Researcher: The target is a DUF2314 domain-containing protein from Rhizobiaceae: MRFAIDILDEAGNNRIYIGVPLGIAEGKLRVQLKDGEAKFDVHRITDWFQIDQAQPQGRGKLIA

The starting binder is a nanobody: EVQLVESGGGLVQPGGSLRLSCAASGFYFSGGAMSWVRQAPGKGLEWVATIIQRVDYIDYVDSVKGRFTISRDNAKKSLYLQMNSLRAEDTAVYYCAAVLFRRFGGGGESVYRGQGTLVTVSS

The two are predicted to dock like this:
């Protein structure tokens, strides 16, 4: 299952990453990217949604 | 208001081609993830393809890889699905869908879908 994840970096810029979530530990999300594994601070995740979902589940409840 | 209007459906023989279009309005077109989903008669929805404008991401369900091509034209705010080598099992209503990232949305709903266009692949 692939996700699009919007991350706020320390410089104040948002970047979008595409990958497979591997789990959350110690306040960090592990994600398998195409070029390797990455870890992101959960509190820097500003948005996310599943890409390959037949019925897109809206982020509207979390966004509203 | 967000609107997504699909067009280009019709009747085609197996092995034929169709190009679907989706005209988008009422939102920042480049700020979203755009998808095609489909529903065959009497079946549930199936994800077909997604393009994310900001990161050059494209992917497809395995059953259409090599036959279908998703693309976009940001100036025309339009999404396309080129369908080649069509098969009877591709018969479905095809829907354009959009998911808006929070920083590009207007604060309303984040997921939108059009009313669909019918594709019938039959001899």
């Amino acid at each position: 299952m692939r996700f699009a994840i919007d991350i706020l970096d320390e410089a104040g810029n948002n970047r979008i990453y595409i990958g497979v979530p591997l789990g959350i530990a110690e306040g960090k999300l592990r994600v398998q990217l195409k070029d390797g594994e990455a870890k992101f601070d959960v509190h820097r995740i500003t948005d996310w949604f599943q890409i390959d979902q037949a019925q897109p589940q809206g982020r509207g409840k979390l966004i509203a | 208001e967000v609107q997504l209007v699909e067009s280009g459906g019709g009747l085609v023989q197996p092995g034929g081609s169709l190009r679907l279009s989706c005209a988008a309005s009422g939102f920042y077109f480049s700020g979203g993830a755009m998808s095609w989903v489909r529903q065959a008669p009497g079946k549930g929805l199936e994800w077909v393809a997604t393009i994310i404008q900001r990161v050059d991401y494209i992917d497809y369900v395995d059953s259409v890889k090599g036959r279908f091509t998703i693309s976009r034209d940001n100036a025309k705010k339009s999404l396309y699905l080129q369908m080649n080598s069509l098969r009877a099992e591709d018969t479905a209503v095809y829907y354009c869908a959009a998911v808006l990232f929070r920083r590009f949305g207007g604060g309303g709903e984040s997921v939108y879908r059009g009313q669909g266009t019918l594709v019938t692949v039959s001899s």

Where do they meet?

Modeller: Binder loops CDR2 and CDR3 cover a hydrophobic patch formed by target I16, I18, F49 and I51, and make salt bridges with target R2, D6 and D47. The framework rests against the target loop bearing D52, Q53 and Q55. All structures and binding changes here are computed, not measured.

Numbering is sequential along each chain, with no antibody scheme, and residues are the binder's unless assigned to the target. Each step modifies the running best, initially the starting design, and is compared with it.

Researcher: R103 in CDR3 forms a salt bridge with target D6 and touches target N14. Would the binder be expected to bind better or worse after R103G?

Modeller: Far worse, apparently. No reliable binding arrangement emerges. Glycine removes the charged side chain and adds backbone flexibility, either of which could hurt.

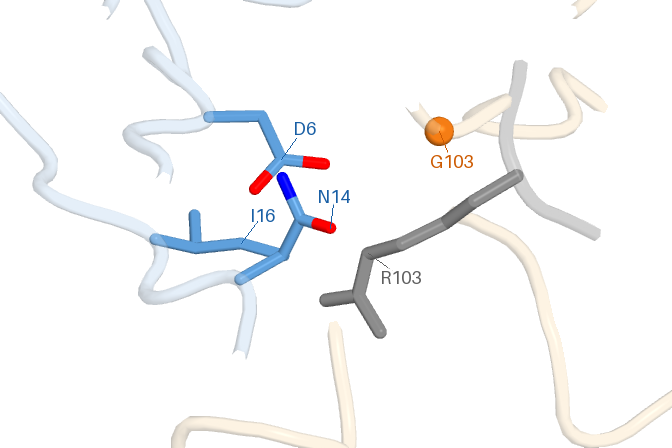
R103G is shown with the old side chain in gray, the new residue in orange, and target D6, N14 and I16 in blue. These views use one predicted model apiece and draw its polar contacts as dashes; the text counts only contacts that most of the models share.

Researcher: T50 in CDR2 rests against target I51. Does T50L leave predicted binding unchanged?

Modeller: No, it goes down sharply, and the binder cannot be placed with confidence. Leucine may be too large for this spot, despite its hydrophobic neighbour.

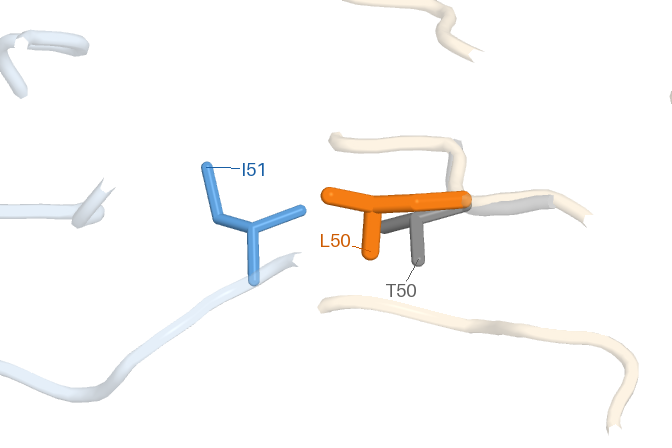
T50L is overlaid on the earlier pose beside target I51.

Researcher: T50 contacts target I51, while V111 in CDR3 contacts target P56. Does T50N+V111I weaken the modelled interaction?

Modeller: Yes, severely, leaving no trustworthy contacts to inspect. Asparagine may fit less well than compact, branched threonine, but either replacement could be responsible.

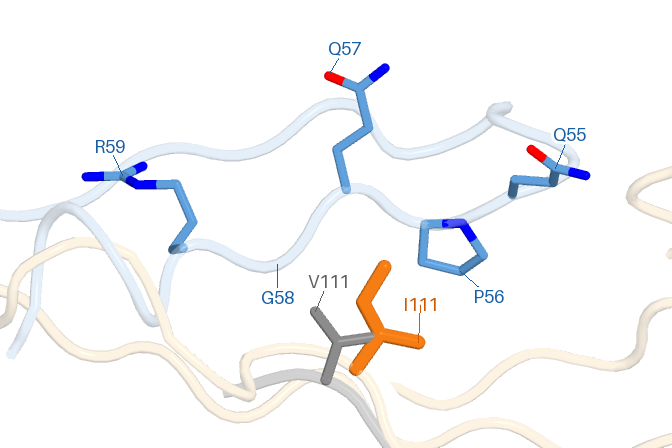
V111I is overlaid on the earlier pose near target Q55, P56 and Q57.

Researcher: Y57 in CDR2 lies against target R2, I18 and I51. Describe the change in predicted affinity resulting from Y57D.

Modeller: Predicted affinity falls steeply, and the pose becomes uncertain. A short, charged side chain probably cannot cover the target isoleucines as the ring does.

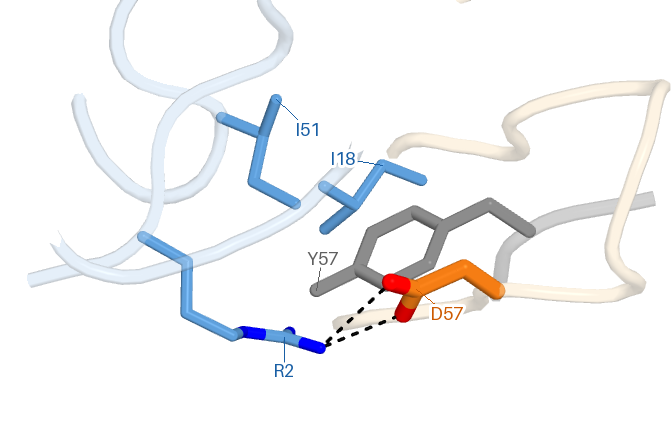
Y57D is shown with target R2, I18 and I51.

Researcher: R102 in CDR3 holds target D47 by a salt bridge and a backbone hydrogen bond, bonds to target T46's backbone, and sits near the like-charged target R59. R103 meets target D6 and N14. Would R102K+R103L tighten or loosen the predicted grip?

Modeller: Loosen it greatly, with no convincing complex. Leucine cannot pair with an aspartate, and lysine may not reproduce arginine's geometry, though their effects are not separated here.

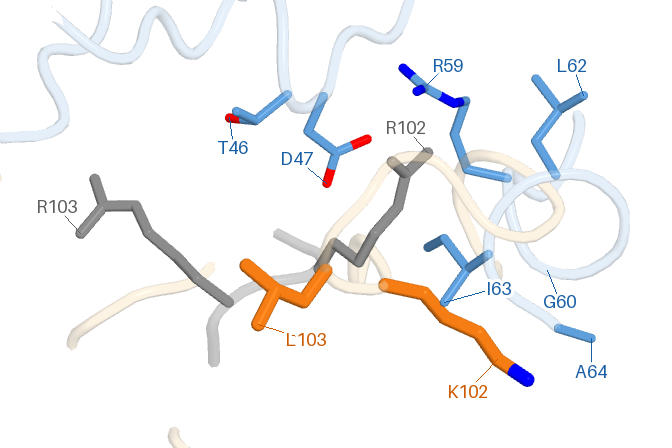
R102K+R103L is overlaid on the earlier pose near target T46, D47 and R59.

Researcher: In CDR3, L100 grazes target D47, and F101 nestles among target A4, D6, I16, D47 and F49. Categorise the prediction for L100D+F101Y: affinity-enhancing, affinity-reducing, or affinity-neutral.

Modeller: Strongly affinity-reducing, with the predicted interface unresolved. Target D47 might repel the new aspartate, or the tyrosine hydroxyl might crowd a snug site.

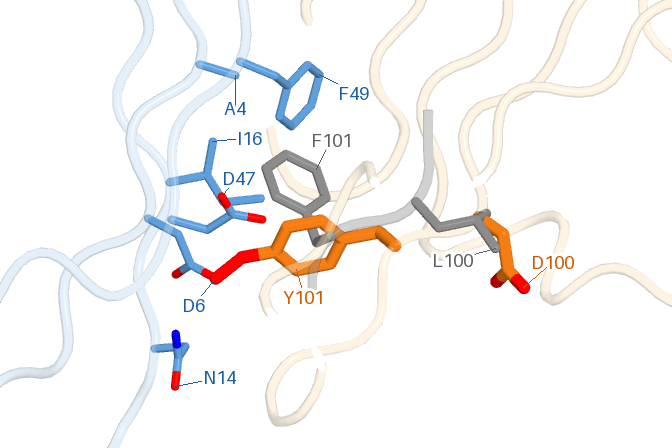
L100D+F101Y is shown with target A4, D6, I16, D47 and F49.

Researcher: I52 in CDR2 touches target I51, and R103 contacts target D6 and N14. Would predicted binding be better or worse after I52V+R103L?

Modeller: Much worse, without a dependable pose. Losing the salt bridge is a plausible cause, as with R103G, although the shorter valine may contribute.

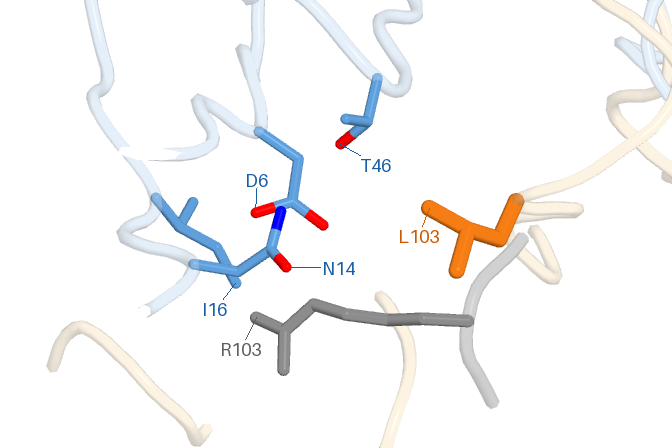
R103L is overlaid on the earlier pose near target D6, N14, I16 and T46.

Researcher: R54 in CDR2 leans on target I16, and Y57 on target R2, I18 and I51. Does R54L+Y57H leave binding unchanged?

Modeller: No, predicted binding drops a long way, and the binder's placement is unclear. Smaller, more polar histidine may cover the isoleucines poorly, but leucine's share is unknown.

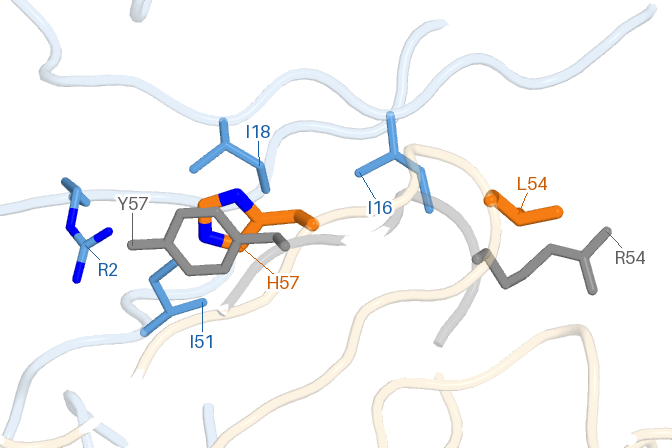
R54L+Y57H is shown with target R2, I16, I18 and I51.

Researcher: Starting from those same contacts, does R54K+Y57F weaken the interaction?

Modeller: No, the modelled interaction tightens, and this becomes the running best. K54 still touches target I16. F57 keeps target I18 and I51 but leaves target R2, against which D59 now packs in addition to its salt bridge. Dropping the hydroxyl may suit the hydrophobic patch, though neither replacement can be credited alone.

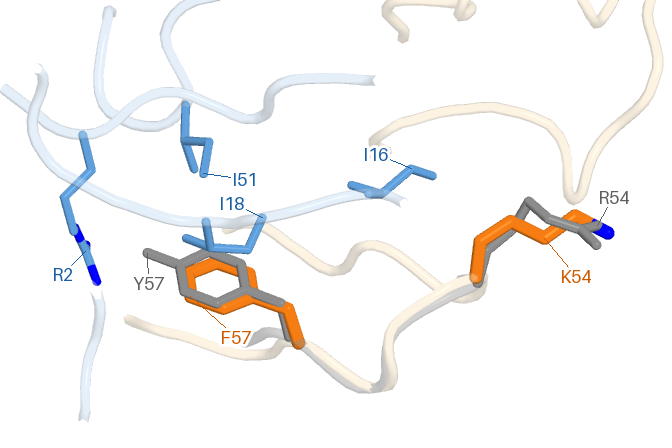
R54K+Y57F is shown with target R2, I16, I18 and I51.

Researcher: T50 touches target I51, and D59 in CDR2 pairs with target R2. Would T50Y+D59Q tighten or loosen the grip?

Modeller: It is predicted to loosen it drastically, with no settled pose. Tyrosine may overcrowd position 50, while neutral glutamine gives up the salt bridge.

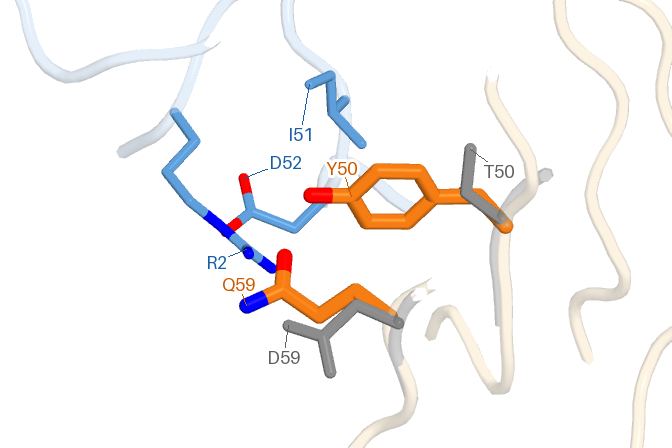
T50Y+D59Q is overlaid on the earlier pose near target R2, I51 and D52.

Researcher: V55 in CDR2 sits against target I16 and I18. Is V55E affinity-enhancing, affinity-reducing, or affinity-neutral?

Modeller: Heavily affinity-reducing in the prediction, which offers no reliable contacts. Burying a carboxylate against isoleucines is probably costly.

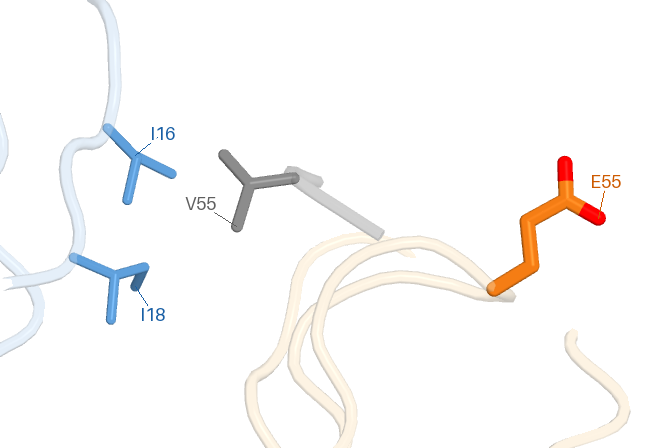
V55E is overlaid on the earlier pose beside target I16 and I18.

Researcher: I52 contacts target I51. Would the binder be expected to bind better or worse after I52V alone?

Modeller: Far worse, apparently, and its position is uncertain. Trimming a methyl group may weaken packing in this particular design, but the contacts do not explain so large a loss.

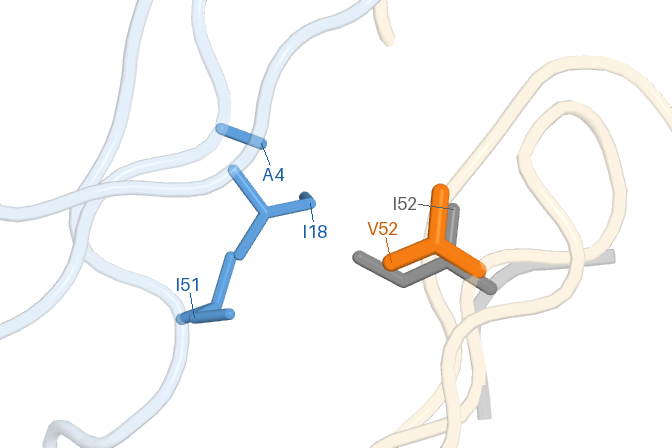
I52V is shown with target A4, I18 and I51.

Researcher: F57 covers target I18 and I51, and L100 now makes a backbone hydrogen bond to target R59. Does F57Y+L100V leave computed binding unchanged?

Modeller: No, it goes down steeply, with no credible arrangement. The hydroxyl may be less welcome, or valine's branching may reshape CDR3. The starting design accommodates Y57, so tyrosine is not clearly to blame.

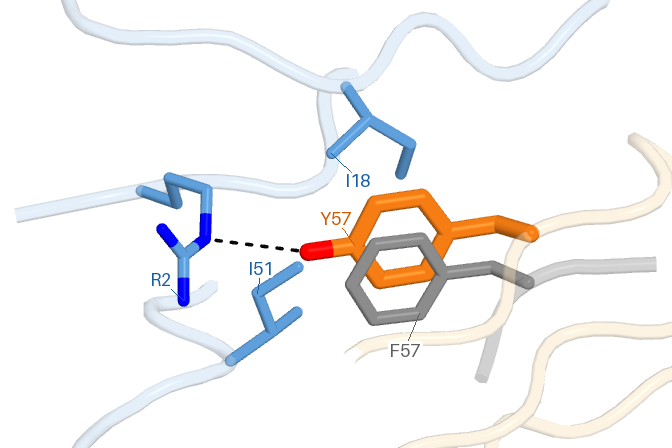
F57Y is shown with target R2, I18 and I51.

Researcher: With F57 on those isoleucines and R103 on target D6 and N14, does F57Y+R103G weaken the interaction?

Modeller: Yes, the predicted interaction is much weaker and its geometry unresolved. Every variant so far lacking R103 fares badly, which suggests its salt bridge matters, whatever tyrosine adds.

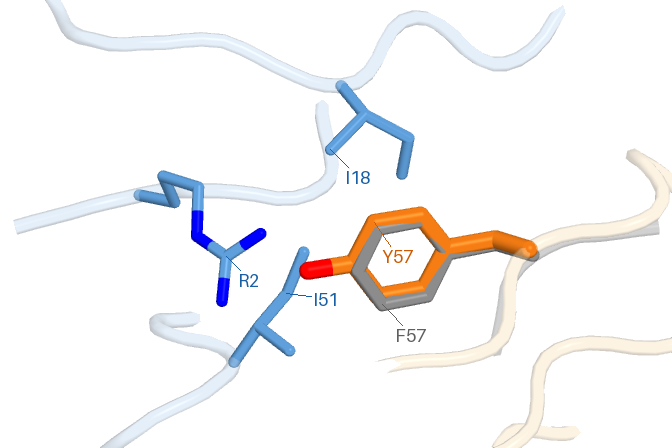
F57Y is overlaid on the earlier pose near target R2, I18 and I51.

Researcher: V99 in CDR3 rests on target F49. How does predicted affinity change with V99R?

Modeller: Predicted affinity rises, so V99R joins the running best. R99 keeps the contact with target F49 and adds a salt bridge to target D47, probably helping because its long stem packs while its tip pairs with the acid. Meanwhile, target R59 loses a hydrogen bond with S110 and its contact with R102, the latter possibly easing repulsion.

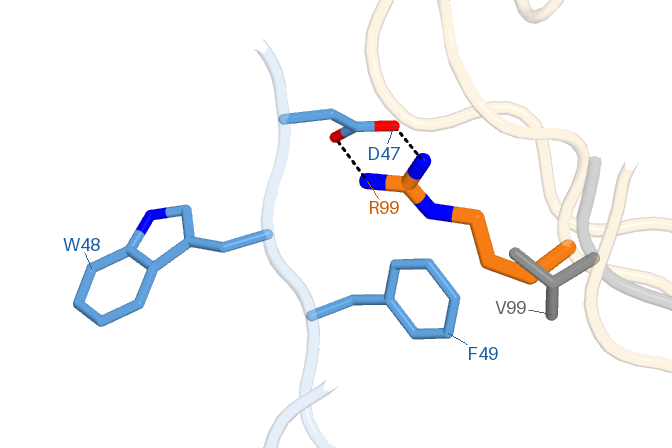
V99R is shown with target D47, W48 and F49.

Researcher: I52 touches target I51, while E109 in CDR3 only brushes target G58 and R59. Would I52V+E109Q tighten or loosen the modelled grip?

Modeller: Tighten it, and both replacements are carried forward. V52 touches target I18 and I51, Q109 has no persistent target contact, and T50 gains a hydrogen bond to target I51's backbone. Since I52V alone fares badly in the earlier design, its effect seems to depend on R99, Q109 or both.

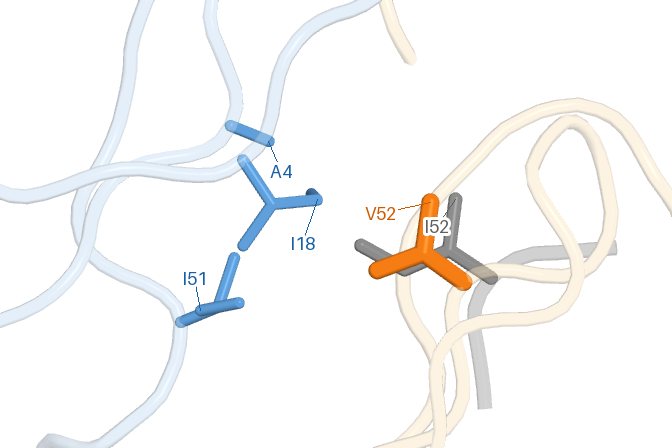
I52V is shown with target A4, I18 and I51.

Researcher: G31 in CDR1 makes no lasting contact with the target, and V111 lies against target P56. Which affinity category fits G31Y+V111D?

Modeller: It is predicted to be affinity-reducing, though less drastically than the earlier losses. Neither new residue engages the target consistently. F57 gains contact with target R2, but V52 loses target I51 and R99 loses its salt bridge. Aspartate is probably a poor partner for the proline ring, although Y31 could act indirectly.

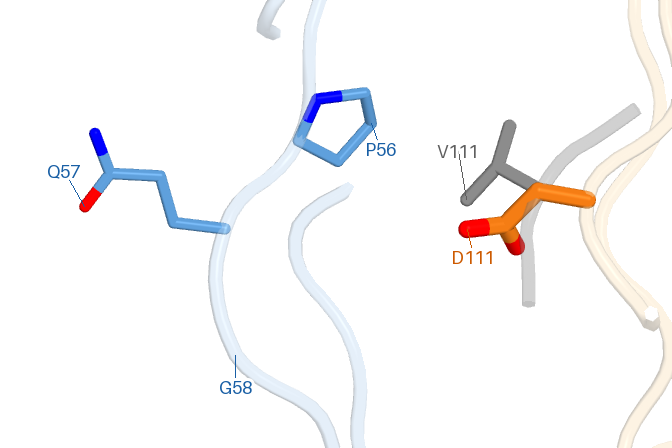
V111D is shown with target P56, Q57 and G58.

Researcher: R99 engages target D47 and F49, and V111 touches target P56. Would the binder bind better or worse after R99M+V111Y?

Modeller: Neither, predicted binding is similar, so the running best stays. The binder shifts, with M99 against target F49 and P56, and Y111 also on that proline. L100 gains a backbone hydrogen bond to target R59, while T50 stops packing against target I51. The new contacts may offset the lost salt bridge.

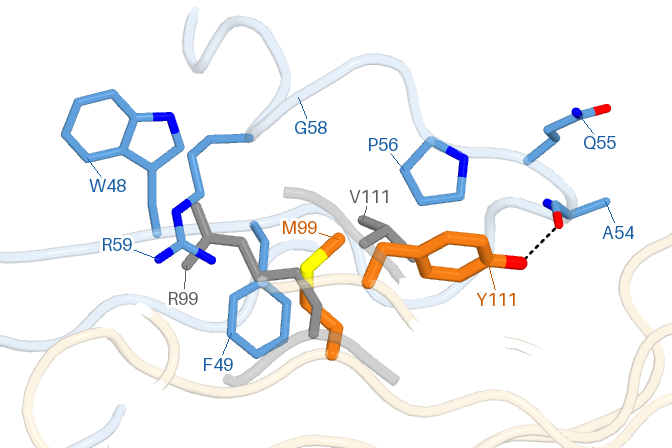
R99M+V111Y is shown with target F49, P56 and R59.

Researcher: D59 pairs with target R2, and F101 sits among target A4, D6, I16, D47 and F49. Does D59Y+F101M leave binding unchanged?

Modeller: No, expected binding goes down sharply, with no well-defined complex. Tyrosine forfeits the charge pair, and flexible methionine may fill the ring's site poorly. Either could account for the loss.

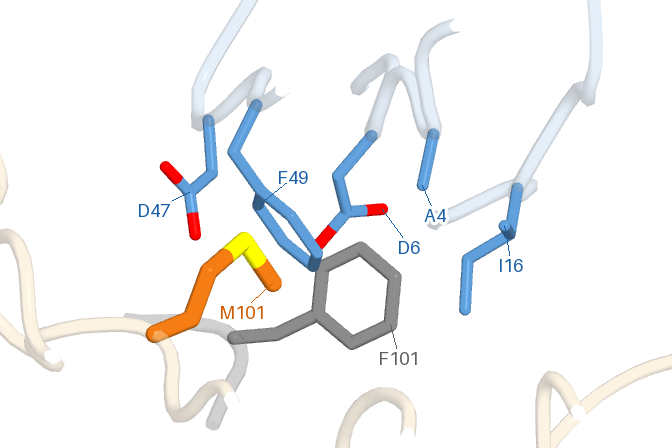
F101M is overlaid on the earlier pose among target A4, D6, I16, D47 and F49.

Researcher: Which design is best overall?

Modeller: The one carrying I52V+R54K+Y57F+V99R+E109Q, which has a confidently modelled interface and is predicted to bind far better than the start: EVQLVESGGGLVQPGGSLRLSCAASGFYFSGGAMSWVRQAPGKGLEWVATIVQKVDFIDYVDSVKGRFTISRDNAKKSLYLQMNSLRAEDTAVYYCAARLFRRFGGGGQSVYRGQGTLVTVSS

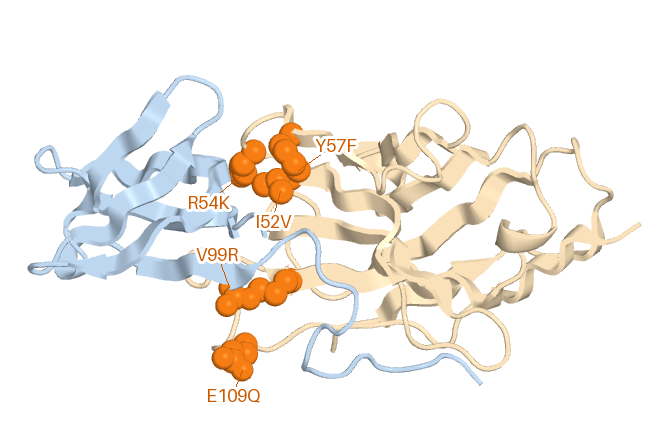
The whole final complex shows the target in pale blue and the binder in pale orange, with side chains that differ from the start as orange spheres.

Researcher: What does this target want from a binder?

Modeller: The predictions favor hydrophobic packing bordered by complementary charges. In CDR2, V52, V55 and F57 together cover target I16, I18 and I51, with K54 alongside and a small threonine at 50 bonding to the target backbone. In CDR3, they favor phenylalanine at 101 against the target's strands, and an uncharged side chain such as valine at 111 against target P56.

Around that core, they favor aspartate at 59 for target R2, arginine at 103 for target D6, and arginines at 99 and 102 for target D47, although M99 with Y111 does about as well. Support for 59, 101, 102 and 111 comes only from contacts and combined replacements.

They argue against acids at 55 or 57, bulk at 50, and removing R103. Even a conservative replacement such as I52V needs judging in the sequence that will carry it.